Designing a nanobody against a Saccharothrix helix-turn-helix protein

A glutamate near the end of a helix marks this site on a helix-turn-helix domain-containing protein from Saccharothrix, adding negative charge to a patch of leucines, lysines and a phenylalanine. The binder is a nanobody. Every structure and outcome here is computed, with nothing measured.

The target: MYHANDNRSPLWAYIEENLAELGLVPAQLADALGIHRSRFTDWKRGKSMSVETARAMAKFLGKPILDILVVSGVLTAEEANPSGTPRALYEYSDSALVFEVNRRLHARRQAGAGEPPSDGEPEVTR

The starting nanobody: QVKLQQSGGGLVQPGGSLRLSCAASESIANARAAGWYRQAPGNQRELVATILRGGATLYADSVKGRFTISRDNAKNTVYLQMNNLEPGDTAVYYCNLVVRVSRGSSEHYWGQGTQVTVSS

Predicted complex (target, then binder):
Amino acid sequence: MYHANDNRSPLWAYIEENLAELGLVPAQLADALGIHRSRFTDWKRGKSMSVETARAMAKFLGKPILDILVVSGVLTAEEANPSGTPRALYEYSDSALVFEVNRRLHARRQAGAGEPPSDGEPEVTR
Amino acid sequence: QVKLQQSGGGLVQPGGSLRLSCAASESIANARAAGWYRQAPGNQRELVATILRGGATLYADSVKGRFTISRDNAKNTVYLQMNNLEPGDTAVYYCNLVVRVSRGSSEHYWGQGTQVTVSS
């Protein structure tokens, strides 16, 4: 989770929040990645990482590599999802999922009256 | 909600071994982390060992080389093999599962606790 008065780089905030969710500290990340702790200073300043480091971090944190590449600035959000197609269901808010289910059920009842269901994407927010 | 049922534990002499088990009510294959914490009287709960989704294992320095964490996804169970036990390992051991519940959010689930006592 990130908010407007946070002074951390987006990358470092992302890393710290994920470590906290896992009950881990940054030293354990450095050990697992085989890196020197000076890399944390670079990431705190917003310096990006190699694809190899991003792959290892994604595996360690249990996160998609594309999310790591976006938050590190290697890719834009559009580059990581060029079609804008649906993501995994756990990535959508409960309200977005409920809205989409209701939309589909309503469209199916109307399809019985002759109109095909329209396409729609659920909101991906928190 | 995920429910965790622990088994194992008990009283053992120094140098002995125990194996703790933690069975989950749901699949653990996609959990972000599965592991063990312990709490001795008067102390804060501390991480003992964890195994991450990608397979990496982490251990507290005090247990490295003596404890081994493993999991069996087919049985939805996490194990902690504890060898060469010392009196300082005496604590209540809790299994822990970290599950992603939404983007940017995870929940921790805890077992009921299992007493381990190492006494000469």

Numbering runs sequentially along each chain, rather than following an antibody scheme. At the start, the binder's R32 in CDR1 forms a salt bridge with target E21, hydrogen bonds to N18 and the L61 backbone, and rests on L22. In CDR2, binder L52 and L58 cover target L24 and F60, while CDR3 reaches target E21 and the region around Y90. Edits are always to the binder, and each mutant is compared with the parent, the best design so far.

Q: What does R103P do in CDR3?

A: Predicted affinity is about the same. The arginine lies near the target's positive R87, touches E91 and makes a backbone hydrogen bond with Y90. Proline gives all this up and the pose shifts, so relief from repulsion may offset the lost contacts.

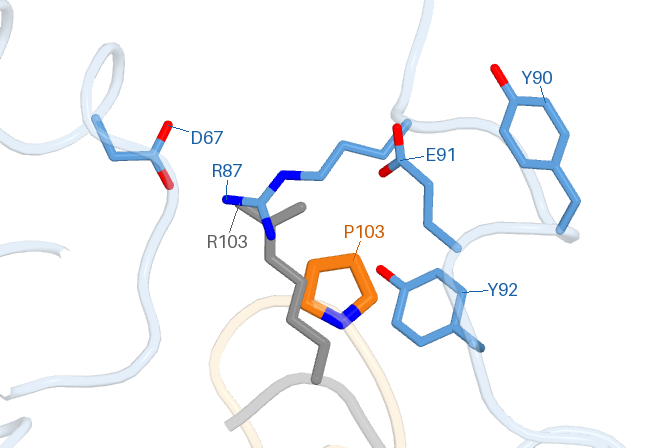
R103P near target R87, Y90 and E91, with the old side chain gray, the new one orange and target residues blue. Only one of the repeated predictions is pictured each time, with dashes for its possible hydrogen bonds; the discussion ignores those that don't recur across predictions.

Q: What about R100Q, also in CDR3?

A: This mutant is a better predicted binder and becomes the parent. R100 touches target Y90 but puts a positive charge beside target K63. Neutral glutamine makes no lasting contact, so the gain plausibly comes from removing repulsion. Binder R53 also picks up a hydrogen bond to the target's G62 backbone.

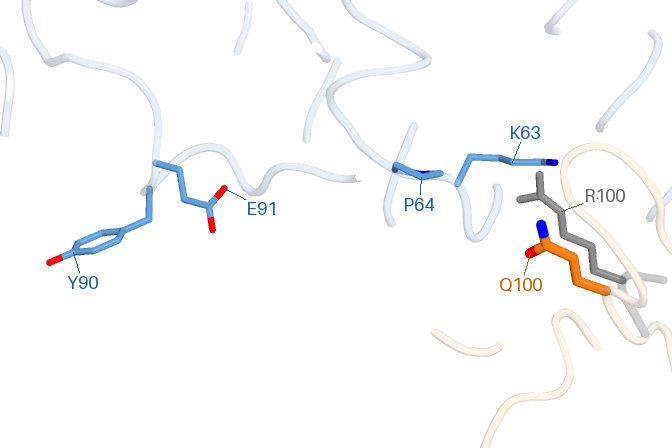
R100Q with target K63, P64, Y90 and E91.

Q: How does CDR2 take L52I+G54P?

A: It scores level with the parent. Isoleucine keeps leucine's hydrophobic contact with target F60, and proline, like glycine, only grazes target K59. The pose moves, trading contacts: binder K64 gains a salt bridge with target D31, while binder R53 leaves G62 and L58 leaves L24.

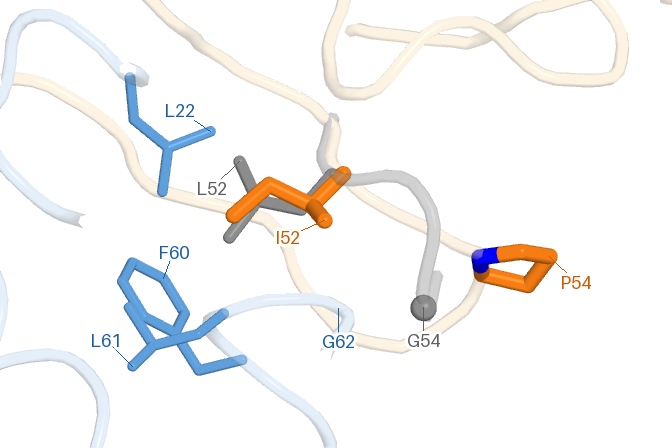
L52I+G54P near target F60, L61 and G62, with the old binder laid onto the new pose.

Q: What does R103P do alongside Q100?

A: Again, predicted binding hardly changes. In this parent R103 already lacks a stable target contact, and proline adds none.

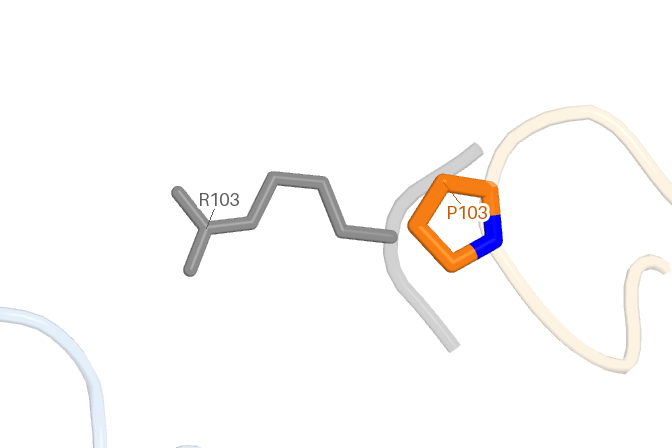
R103P, with no target residue close enough to draw.

Q: What happens with G54R+S106E, in CDR2 and CDR3?

A: The mutant scores far below the parent. It has no reliable pose, so any explanation rests on the old contacts. Binder S106 hydrogen bonds to target E21, and G54 lies by target K59. Each edit could bring like charges together, and either or both may be responsible.

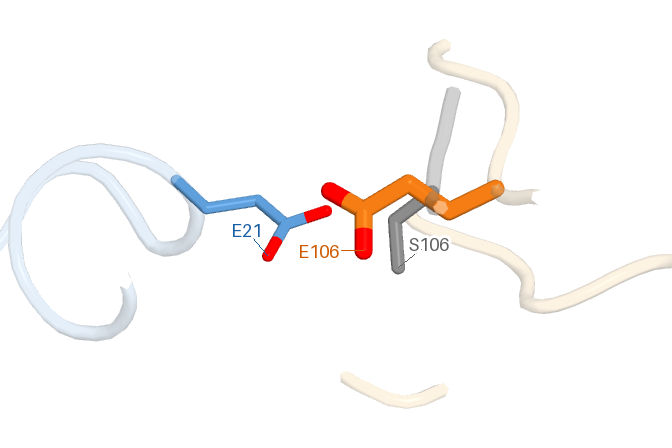
S106E near target E21, with the mutant laid onto the parent's pose.

Q: What comes of R32K+L58V, in CDR1 and CDR2?

A: The mutant is expected to bind about as well as the parent. Lysine keeps the salt bridge with target E21 but loses arginine's contacts with N18, L22 and L61. Valine still covers target L24 and F60 and also touches Q28. Preserving the charge at one position and the hydrophobic surface at the other may be enough.

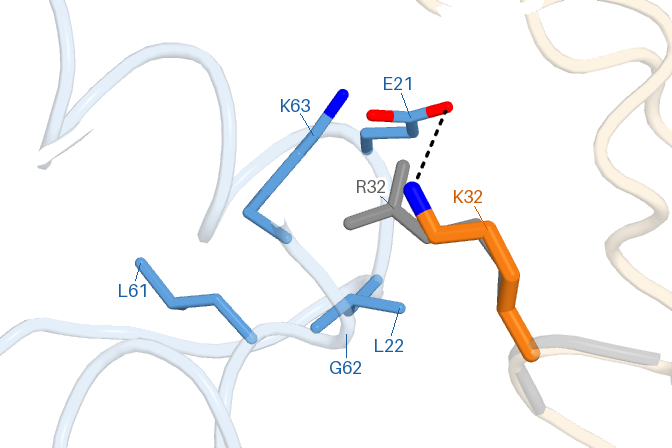
R32K with target E21, L22, L61 and K63, the old binder laid onto the new pose.

Q: What is the effect of T50S in CDR2?

A: It is predicted to impair binding. Threonine brushes target L24, and serine, one methyl group smaller, loses that touch. So light a contact hardly explains the drop; the methyl might also support the binder's own structure.

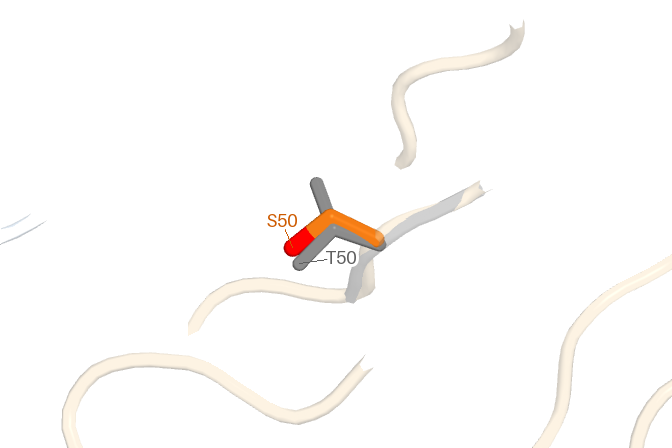
T50S, with the old binder laid onto the new pose and no target residue close enough to draw.

Q: How does L52G+L58I fare in CDR2?

A: It is a poorer predicted binder, and its placement on the target is uncertain. Both leucines sit against target F60, with L58 also on L24. Since a mutant carrying valine at 58 holds up, stripping the side chain from 52 is the likelier cause, though neither edit is tested alone.

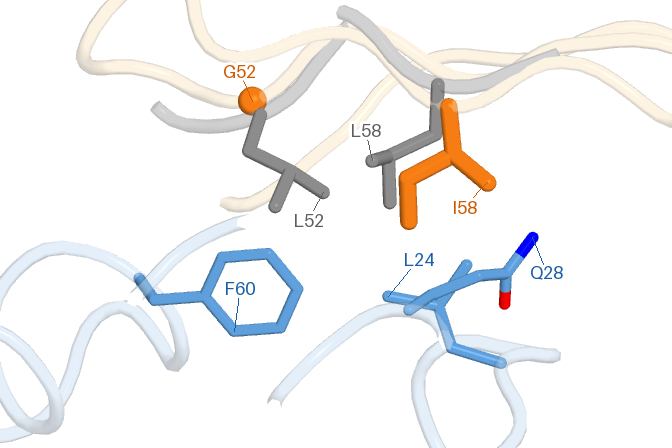
L52G+L58I near target L24, Q28 and F60, with the mutant laid onto the parent's pose.

Q: And R32L in CDR1?

A: Predicted affinity is far lower, with no dependable pose. Leucine can neither pair with target E21 nor replace arginine's hydrogen bonds to N18 and L61. The lysine mutant loses those hydrogen bonds too and holds level, which suggests that the positive charge matters most.

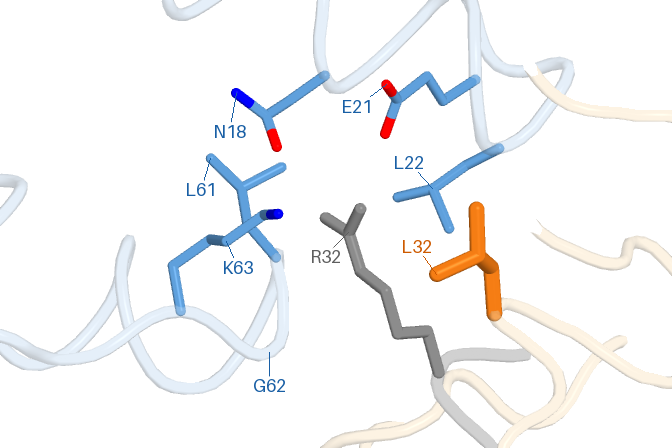
R32L with target N18, E21, L22, L61 and K63.

Q: Where does G54E+A56V take CDR2?

A: This pair is expected to make a much stronger binder, and it becomes the parent. Before, G54 only skims target K59 and A56 has no regular partner. Now glutamate lies against K59, and valine against both K59 and F60. The larger side chains appear to extend the covered surface, and a negative charge should suit a lysine neighbour, although no salt bridge is seen. The credit cannot be divided between the edits.

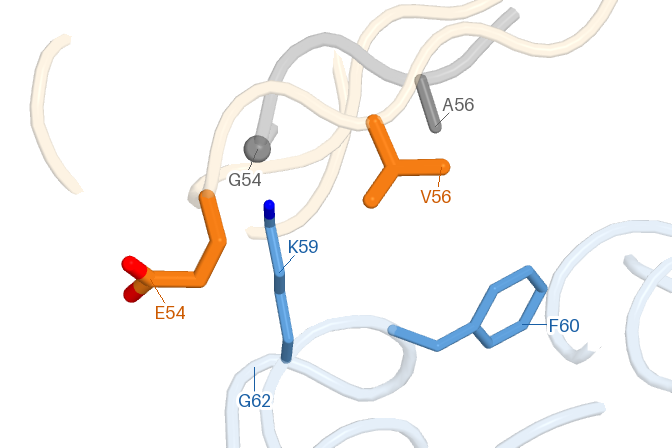
G54E+A56V with target K59, F60 and G62.

Q: What does G104S change in CDR3?

A: Predicted affinity is lower. Glycine lightly touches target E21, whereas serine brushes K63 in a shifted pose. New contacts form with target K63 and L24, but binder S106 loses its hydrogen bond to E21 and V56 leaves K59. The loop may need glycine's backbone freedom.

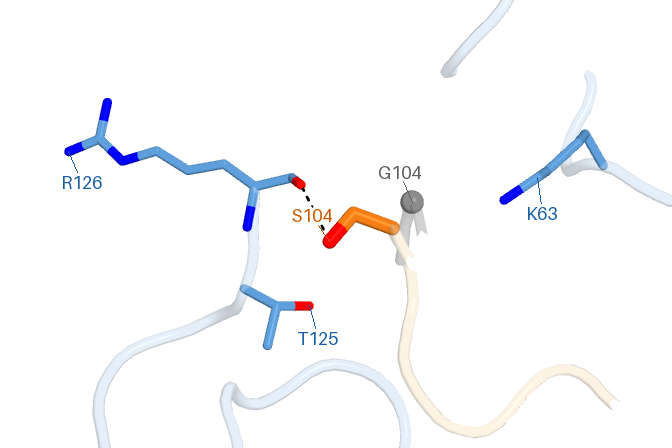
G104S with target K63, T125 and R126, the old binder laid onto the new pose.

Q: What about G104N+H108N in the same loop?

A: This mutant scores below the parent. Like serine, N104 sits by target K63 instead of E21, and the S106–E21 and V56–K59 contacts go again. N108 also loses histidine's hydrogen bond to the E21 backbone. The repeated pattern fits a need for glycine at 104, but the second edit may contribute.

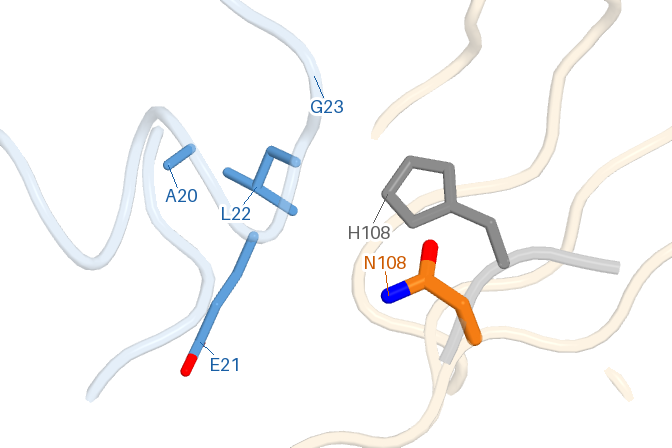
H108N with target A20, E21, L22 and G23.

Q: How does CDR3 respond to S102G+S106D?

A: A weaker binder is expected. Position 102 has no settled contact either way. At 106, serine's hydrogen bond to target E21 gives way to an aspartate that pairs with target K63 but crowds E21 with negative charge. The pose shifts and binder R32 loses its salt bridge to E21, probably a poor exchange.

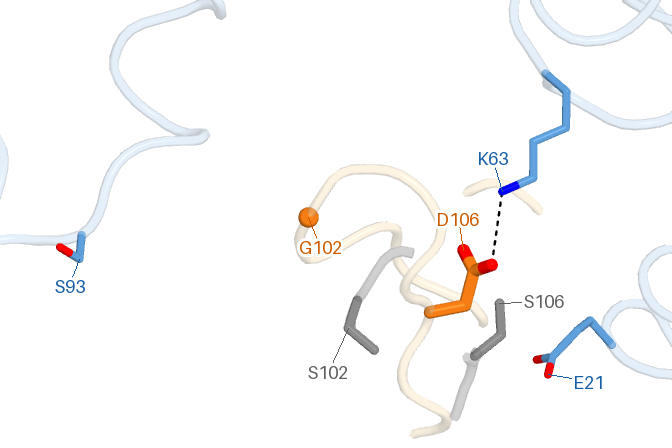
S102G+S106D with target E21, K63 and S93.

Q: What follows from R53K+R103P, in CDR2 and CDR3?

A: The pair is predicted to improve binding and is carried forward as the parent. Lysine gives up arginine's hydrogen bond to the target's G62 backbone, and position 103 has no persistent contact before or after. Binder Q100, however, gains a hydrogen bond to target K63, which may explain the improvement. R103P alone makes little difference in earlier parents, but neither edit is isolated in this one.

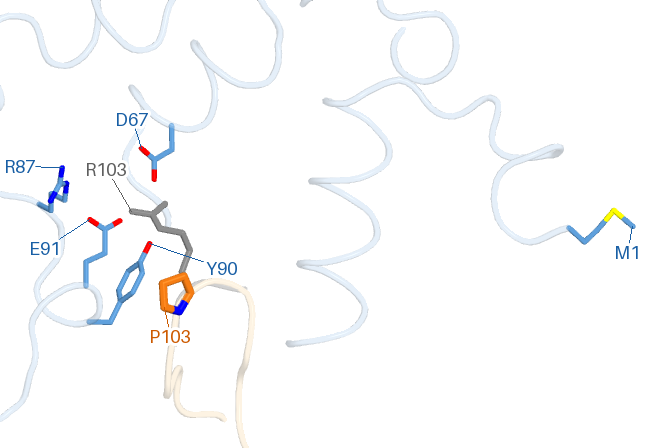
R103P with target D67, R87, Y90 and E91.

Q: What happens with E54D+H108F, in CDR2 and CDR3?

A: It is a far poorer predicted binder, with no trustworthy pose. Aspartate keeps the charge but may be too short to lie along target K59. Phenylalanine's ring cannot make histidine's hydrogen bond to the target's E21 backbone. Either could account for the fall.

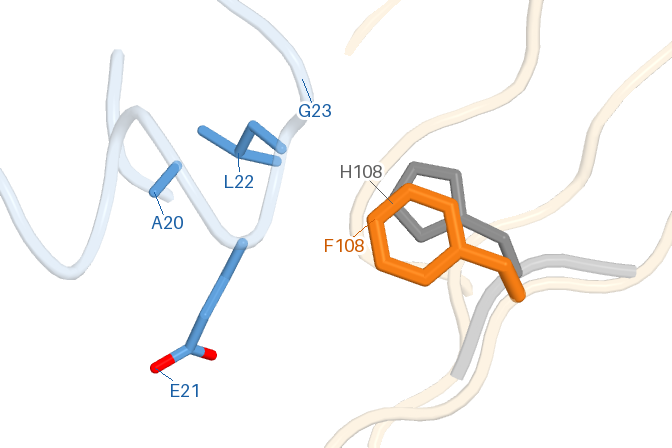
H108F near target E21, L22 and G23, with the mutant laid onto the parent's pose.

Q: What does Q100P+G104S do to CDR3?

A: Predicted affinity drops sharply. Proline loses glutamine's hydrogen bond to target K63, and S104 again sits by K63 instead of E21. In the shifted pose, binder P103 meets target R87 and Y92, but V56 leaves both K59 and F60, and S106 loses its bond to E21. G104S hurts on its own in an earlier parent, and a rigid proline may compound the problem.

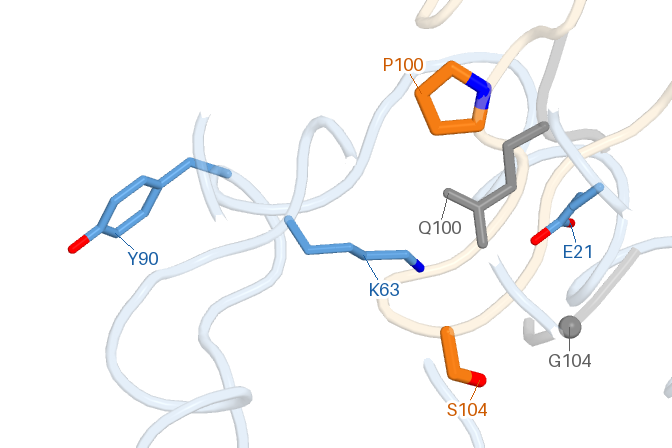
Q100P+G104S with target E21, K63 and Y90.

Q: What is the effect of A31V in CDR1?

A: Predicted binding is essentially unchanged, and the parent stays. Neither alanine nor valine holds a contact with the target, so the added bulk seems to have nothing to engage.

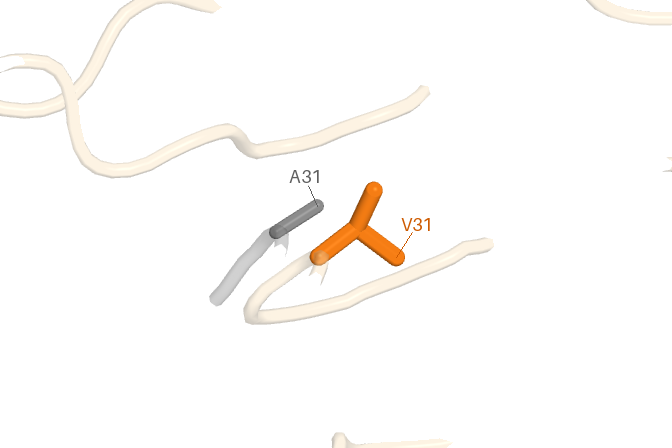
A31V, with no target residue close enough to draw.

The best design overall carries R53K+G54E+A56V+R100Q+R103P. It scores far above the starting nanobody, and its interface is predicted with confidence.

Its sequence: QVKLQQSGGGLVQPGGSLRLSCAASESIANARAAGWYRQAPGNQRELVATILKEGVTLYADSVKGRFTISRDNAKNTVYLQMNNLEPGDTAVYYCNLVVQVSPGSSEHYWGQGTQVTVSS

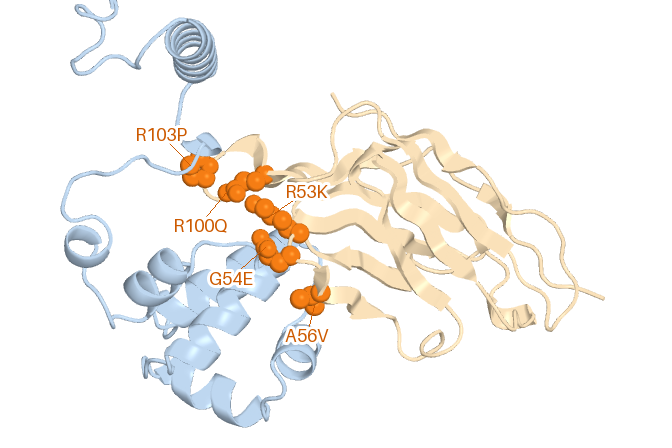
The final complex, with the target pale blue, the binder pale orange and side chains that differ from the start as orange spheres.

Around target E21, the predictions favor a positive side chain at binder position 32, with arginine making the fuller set of contacts, plus hydrogen bonds from binder S106 and H108. Over target L24, K59 and F60, they favor aliphatic side chains at binder 52, 56 and 58, with glutamate at 54 and threonine kept at 50. Beside target K63, they prefer neutral, polar glutamine at binder 100 to arginine, and glycine at 104.

They disfavor leucine at 32 and serine at 104. On the less certain evidence of paired edits, they also argue against acidic residues at 106, glycine at 52, arginine or aspartate at 54, proline at 100 and replacing H108.